The starting design was a 76-residue minibinder that laid two helices against a MerR family transcriptional regulator from Actinomycetes. All structures and binding outcomes described here were predicted from models of the two proteins in complex, and none was measured.

Target: MNEGSLDIAEVARRSGLAPSALRFYEKKELITSAGRNGLRRTYRPDVLERLELITCARGAGFSIAEISRFLVARPGDPDLRVRMAARARALDEQIGRLSRLRDSLRHAAVCDHEPIVECPDFKQAIGNEPAGREDGHRGPVHTAGADVMARPNGSRSNPVNLGGQS

Starting design: MEEEIKRLFLRALRGYYEAAKEWDPGLTDEEFLRIVNEEWPYYRYDVPEEFGEVPYSDEELRRIFEEAVEEFLRSR

Predicted complex (target, then binder):
């Protein structure tokens, strides 16, 4: 293997993606092989940077199909701007909900109410707000084991921590 | 050793399936099966890459692969 290319096994190790997933990504033109050595695909080293971008975008909630469109979009693309703004607003709403919960938990940790579930601040954090029931998040109804926040199907994956964790 | 090979196949099937479903949530089992069968040579190649030489014929490895596919579809 020459110094200017990485084989699929090395890319898989450094990205955290299975070789089968990398083959799928190439099939959908998310990445491009530099060549082949028999059955073994080879890639230019900058494929790792591309995979990091893809992983980051998946962590932000974009599907692989959306990402394939964004990889060729130019700055100022109206569709890209709309989708990015919408995702950012969804994240702002989630951050708001989590911040209120965090603050209520901090209060509960020092609160003297007995039982703690009778604390007014605790009740407000879990009872008065439609956390996970109804908001602009209603697409499919939400659950992930008592999850109080709705999650769209298929869009939330933990970021593969840049695939290439050392 | 047969179980270790099956687990390798299951991991590979899961990696492909998850990426393909993210691309097309409407992916059918029929289309998935067609694709994994076309890609059998790559799954076969994964075996010596992970384990080196193994005491199984191509036919035996194909059987193990087919069992893994069936198990994956039941358990996903």
């Amino acid at each position: 293997m020459n110094e200017g290319s990485l084989d699929i096994a090395e890319v898989a190790r450094r990205s955290g993606l299975a070789p089968s997933a990398l083959r799928f990504y190439e099939k959908k033109e998310l990445i491009t092989s530099a060549g082949r050595n028999g059955l073994r695909r080879t890639y230019r080293p900058d494929v790792l940077e591309r995979l990091e971008l893809i992983t980051c975008a998946r962590g932000a909630g974009f599907s692989i199909a959306e990402i394939s469109r964004f990889l060729v979009a130019r700055p100022g693309d109206p569709d890209l701007r709309v989708r990015m703004a919408a995702r950012a607003r969804a994240l702002d709403e989630q951050i708001g909900r989590l911040s209120r919960l965090r603050d209520s938990l901090r209060h509960a940790a020092v609160c003297d109410h007995e039982p703690i579930v009778e604390c007014p601040d605790f009740k407000q954090a879990i009872g008065n707000e439609p956390a996970g029931r109804e908001d602009g998040h209603r697409g499919p109804v939400h659950t992930a084991g008592a999850d109080v926040m709705a999650r769209p199907n298929g869009s939330r994956s933990n970021p593969v921590n840049l695939g290439g964790q050392s | 050793m047969e179980e270790e090979i099956k687990r390798l196949f299951l991991r590979a099937l899961r990696g492909y399936y998850e990426a393909a479903k993210e691309w097309d949530p409407g992916l059918t089992d029929e289309e998935f099966l067609r694709i994994v069968n076309e890609e059998w040579p790559y799954y076969r190649y994964d075996v010596p890459e992970e384990f080196g030489e193994v005491p199984y014929s191509d036919e035996e490895l194909r059987r193990i692969f087919e069992e893994a596919v069936e198990e994956f579809l039941r358990s996903r």

The binder's first helix covered a largely helical surface of the target. Its Y16, A19, A20 and W23 gathered around target F24, while the backbones of A12 and Y16 hydrogen-bonded to target S20. Binder E22 paired with target R58. The second helix faced a more basic region, where binder E39 and E49 formed salt bridges with target R23 and R40, and binder Y42 and Y45 hydrogen-bonded to target R36 and R40, respectively.

The first round tried W23Y, and for this binder the mutation was predicted to hinder binding. The tryptophan, on the first helix, had lain against target F24, K28, I64, A65 and S68. With tyrosine there was no reliable model of the complex, so its contacts could not be read. The smaller ring may have covered too little of that patch for the starting interface to hold. The starting design remained the current lead.

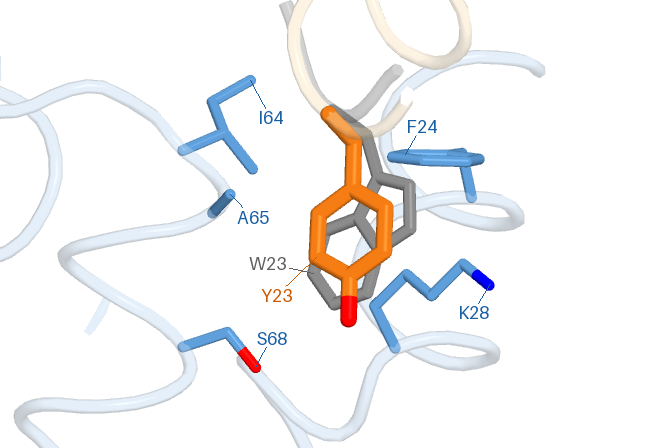
W23Y beside target F24, K28, I64, A65 and S68, with the old side chain in gray, the new one in orange and the target's residues in blue. Dashes in these pictures mark polar contacts in a single prediction; a bond that most other predictions lack is treated as absent in the text.

Next came Y42R on the second helix, which appeared to leave predicted affinity much lower. The tyrosine had rested on target R23 and L39 as well as hydrogen-bonding to R36, and the variant found no convincing placement. Arginine can donate hydrogen bonds, but here it would remove an aromatic ring and bring positive charge up to two target arginines, a plausible source of repulsion.

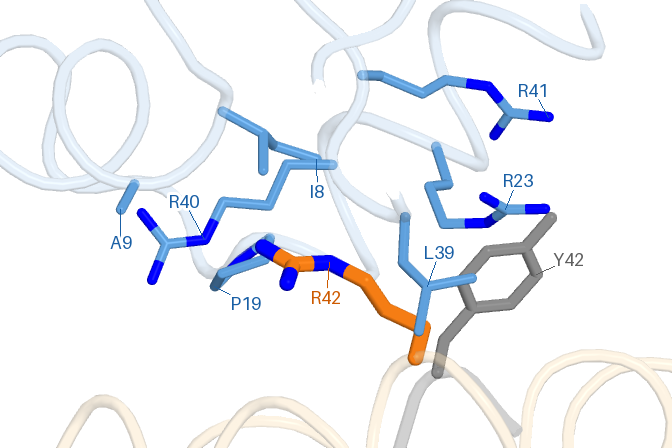
Y42R with target I8, A9, P19, R23, L39, R40 and R41.

For W23V, the modelled verdict was a probable impairment, and a large one. Again the binder could not be placed with confidence. Valine is hydrophobic, but probably far too short to span the surface from target F24 to I64 as the indole had, and its branching at the beta carbon suits a helix poorly.

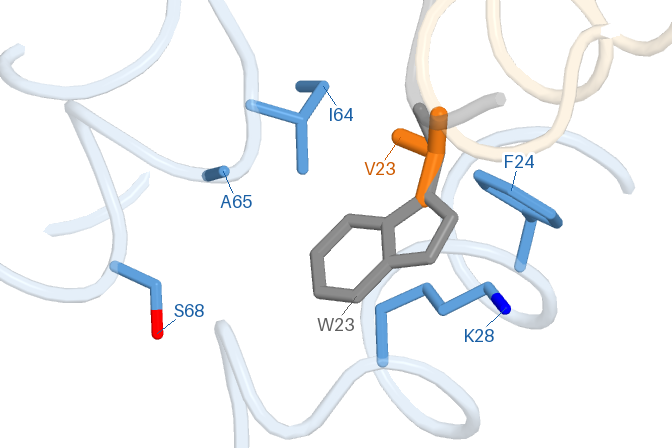
W23V with target F24, K28, I64, A65 and S68.

The computed effect of A19S was strongly unfavorable. The alanine's methyl group, on the first helix, had sat against target F24, and the serine variant gave no dependable complex. Serine adds only a hydroxyl, but burying one against a phenyl ring without a hydrogen-bonding partner is costly, which may explain so large a response to so small a change.

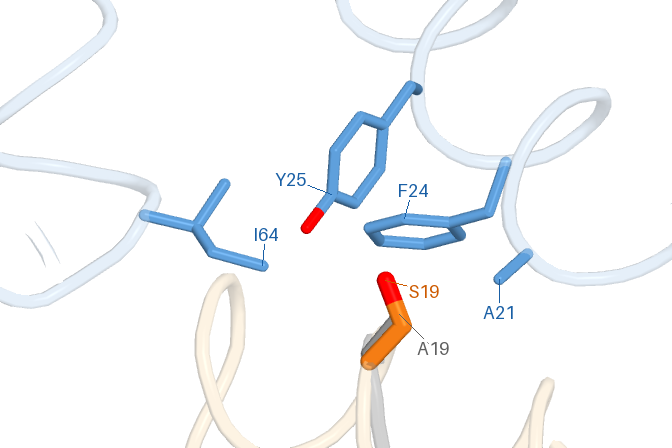
A19S, laid onto the earlier design's pose, with target A21, F24, Y25 and I64.

One position along, A20M was predicted to hinder binding severely. This alanine also touched target F24, and its replacement likewise left the binding mode unresolved. Since methionine is nonpolar, size was the likelier problem: the two alanines seemed to let the helix approach F24 closely, and a long side chain could have held it off. The starting design was still the current lead.

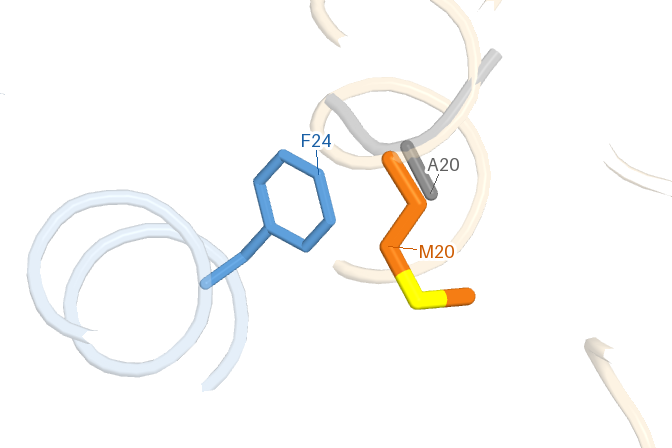
A20M, laid onto the earlier design's pose, with target F24.

With E49L, on the second helix, predicted affinity came out higher. The glutamate's salt bridge to target R40 was gone, and the leucine only grazed target D7 and I8, but binder Y45 gained packing against target L39. An exposed salt bridge often contributes little once the cost of shedding water is paid, and giving this one up may have let the helix settle better. The leucine's own contacts seemed too slight to account for the gain. This variant became the current lead.

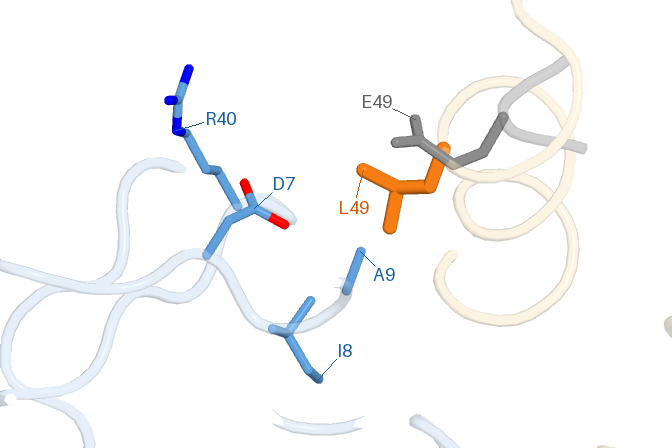
E49L with target D7, I8, A9 and R40.

On that background, G15A registered as a probable improvement in modelled binding. The glycine, in the first helix, had made only glancing contact with target S20 and A21. Alanine kept both and brushed A18 as well. With so little new contact, the benefit may have come from within the binder, since alanine favors a helix far more than glycine does and could steady the stretch that faces S20 and F24. The mutation was carried forward alongside E49L.

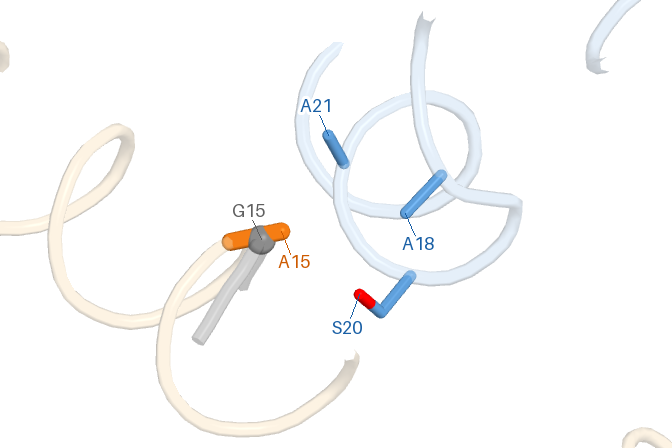
G15A with target A18, S20 and A21.

E22N followed, and its predicted effect on binding was favorable. The glutamate, on the first helix, had paired with target R58 and leaned on I64. Asparagine gave up the charge pair, packed against both S63 and I64, and hydrogen-bonded to the backbone of I64. A short, neutral amide is well suited to meeting an exposed main chain, and that bond may have fixed the helix more precisely than a link between two long, flexible side chains. The current lead now carried E49L, G15A and E22N.

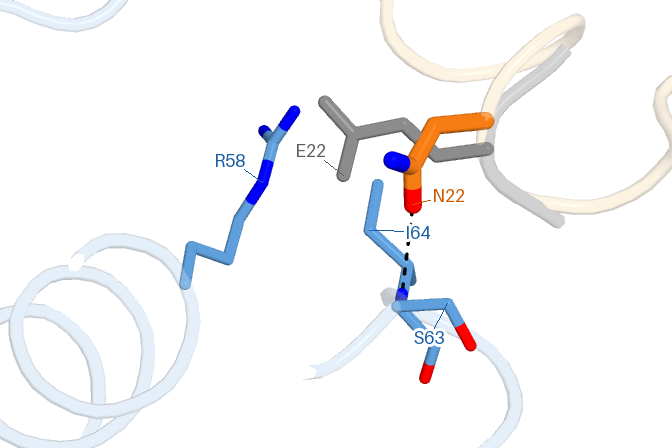
E22N with target R58, S63 and I64.

For this binder, Y43F was computed to be essentially binding-neutral. Either ring, projecting from the second helix, lay against target S20, which suggested that the hydroxyl contributed little. A salt bridge between binder E39 and target K27, present in the current lead, disappeared without an evident net cost. The mutation was not kept.

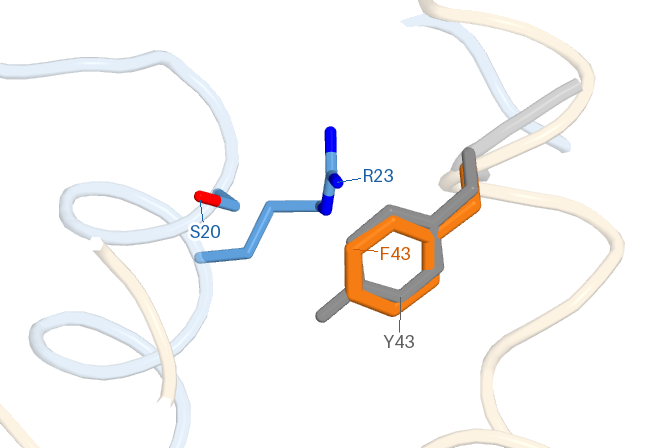
Y43F with target S20 and R23.

Back on the first helix, A12S seemed to leave predicted affinity about where it was. This position hydrogen-bonded to target S20 through its backbone, and serine preserved the bond. A main-chain interaction needs no particular side chain, and the small hydroxyl was apparently accommodated without adding anything. Alanine stayed.

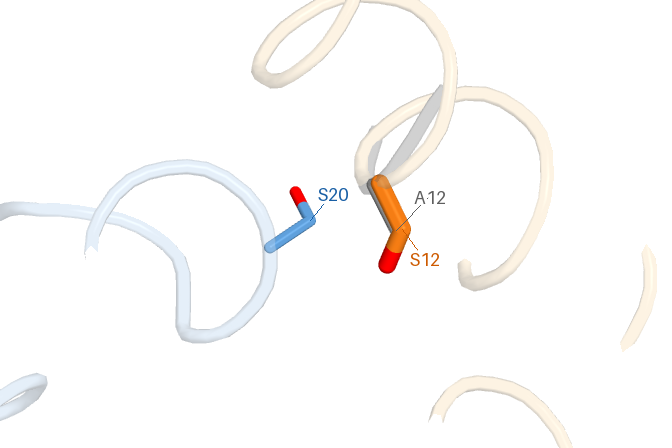
A12S with target S20.

At the same position, A12T came back from modelling as a probable impairment. The backbone bond to target S20 survived, so the contacts did not explain the decline. Threonine differs from serine by a methyl group that branches it at the beta carbon, and such bulk near the main chain may have strained the helix or crowded its approach to the target.

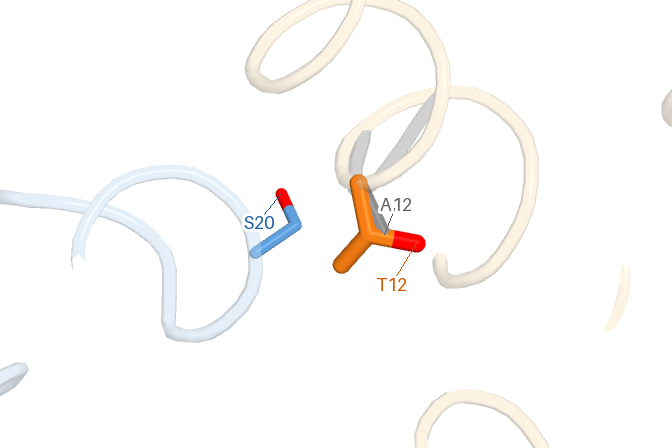
A12T with target S20.

The predicted effect of Y56Q was effectively null. This residue lay in a binder loop, and neither tyrosine nor glutamine made sustained contact with the target. An unchanged outcome was consistent with a position away from the interface, and the current lead stood.

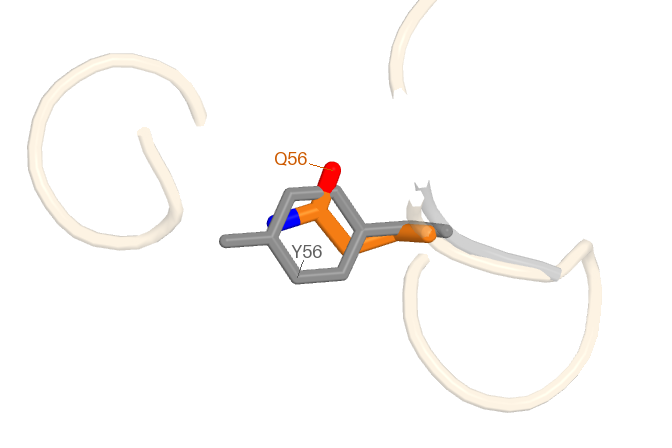
Y56Q, with no target residue close enough to be drawn.

W23Y was then tried again, this time on the current lead, and for this binder it was predicted to be about binding-neutral. The tyrosine retained contact with target F24, K28, I64 and A65 but not S68, and the binder shifted on the target. The same mutation had set the starting design back, so the three accepted mutations may together have anchored the complex well enough to tolerate a smaller ring. Tyrosine offered no clear advantage, and tryptophan was retained.

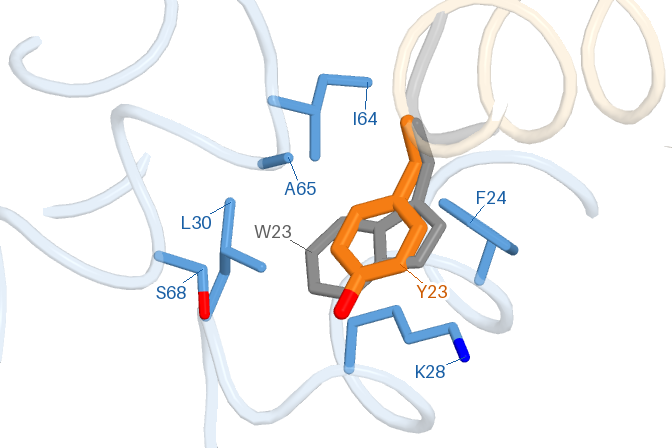
W23Y with target F24, K28, L30, I64, A65 and S68.

A12I appeared to leave modelled affinity far lower. The backbone bond to target S20 persisted, but two contacts on the second helix were lost: binder P41 with target L39, and binder Y43 with target S20. Isoleucine is beta-branched like threonine and larger, and the losses suggested that fitting it in had disturbed how the neighboring helix met the target.

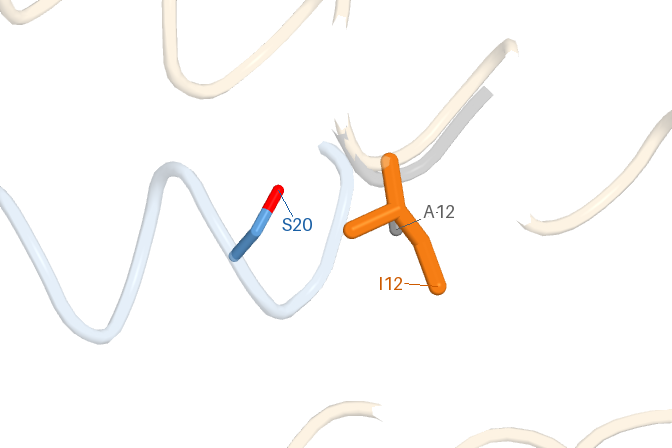
A12I with target S20.

For A12L, the prediction was a probable wash. Leucine kept the backbone bond and added packing against target P19 and S20, though without a net gain. It is the same size as isoleucine but branches one carbon farther out. With serine and leucine tolerated, and threonine and isoleucine penalized, beta-branching explained this position better than volume or polarity did. The current lead kept its alanine.

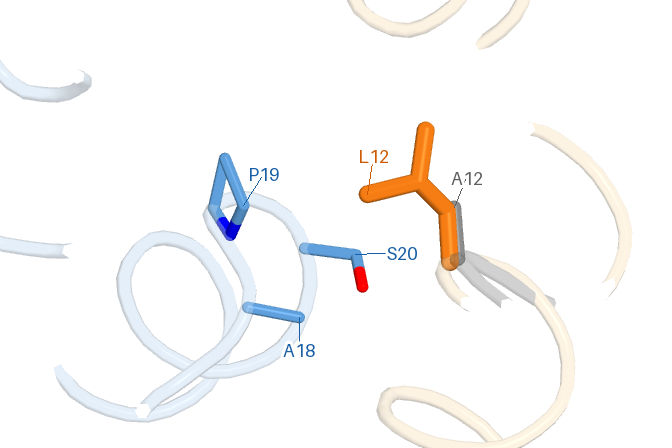
A12L with target A18, P19 and S20.

The computed effect of W23M was strongly unfavorable. In place of the tryptophan's broad contact with target F24, K28, I64, A65 and S68, there was no trustworthy bound arrangement at all. Methionine is long, hydrophobic and comfortable in a helix, yet it fared badly on the background that had accepted tyrosine. Taken with the valine result, this suggested that the patch needs a flat, rigid aromatic surface.

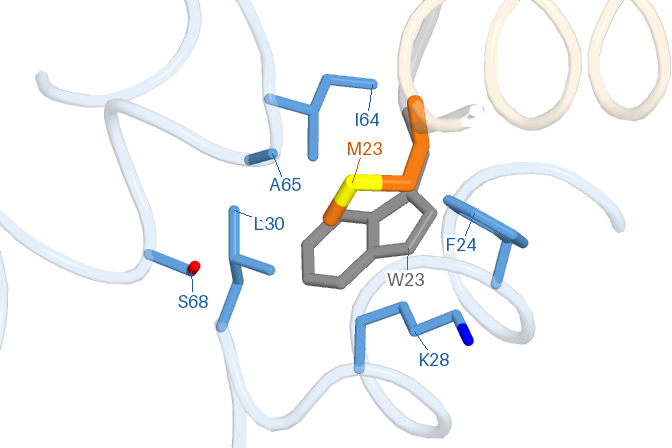
W23M, laid onto the earlier design's pose, with target F24, K28, L30, I64, A65 and S68.

On the second helix, I35R was predicted to hinder binding. The isoleucine had only skimmed target K27, while the arginine made a similarly faint contact with F24, and binder Y16 lost its packing against target S20. A positive charge near K27 may have been unwelcome, or the isoleucine may have helped support the first helix; the contacts could not distinguish these explanations. The mutation was dropped.

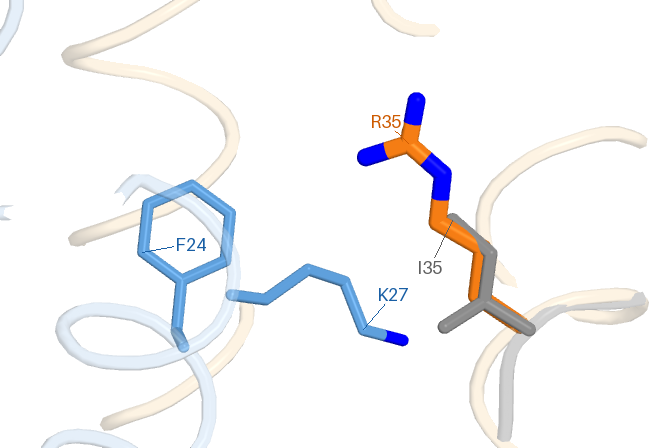
I35R with target F24 and K27.

The best design overall was therefore the one combining G15A, E22N and E49L. It gave a confidently modelled complex and was predicted to bind far better than the start.

Final design: MEEEIKRLFLRALRAYYEAAKNWDPGLTDEEFLRIVNEEWPYYRYDVPLEFGEVPYSDEELRRIFEEAVEEFLRSR

In this complex, target R58 was paired with binder E18, while target R23 paired with binder D46 and target K27 with binder E39. Binder L49 rested on target A9, and Y45 still hydrogen-bonded to target R40. Both arginines whose original salt bridges had been removed thus still had polar partners.

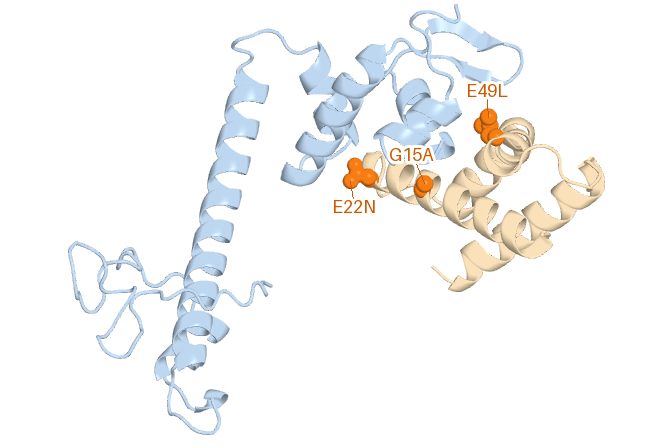
The whole final complex, with the target in pale blue, the binder in pale orange and the side chains that differ from the start as orange spheres.

Taken together, the predictions favored a binder that fits closely around target F24, with alanines at binder positions 19 and 20 and an aromatic ring at 23 reaching across to target I64. Tryptophan was the safest choice there, with tyrosine tolerated only in the improved design. They also favored alanine over glycine at 15, asparagine at 22 to meet the backbone of target I64, and leucine over glutamate at 49. On the second helix, the modelled interface used tyrosines at 42 and 45 against target L39 and the surrounding arginines, with acidic partners for target R23 and K27, while either tyrosine or phenylalanine served at 43. Binder position 12 needed to present its backbone to target S20, and accepted alanine, serine or leucine. The changes to avoid, by these predictions, were beta-branching at 12, a hydroxyl at 19, bulk at 20, a nonaromatic side chain at 23, and arginine at 35 or 42, facing an already basic surface.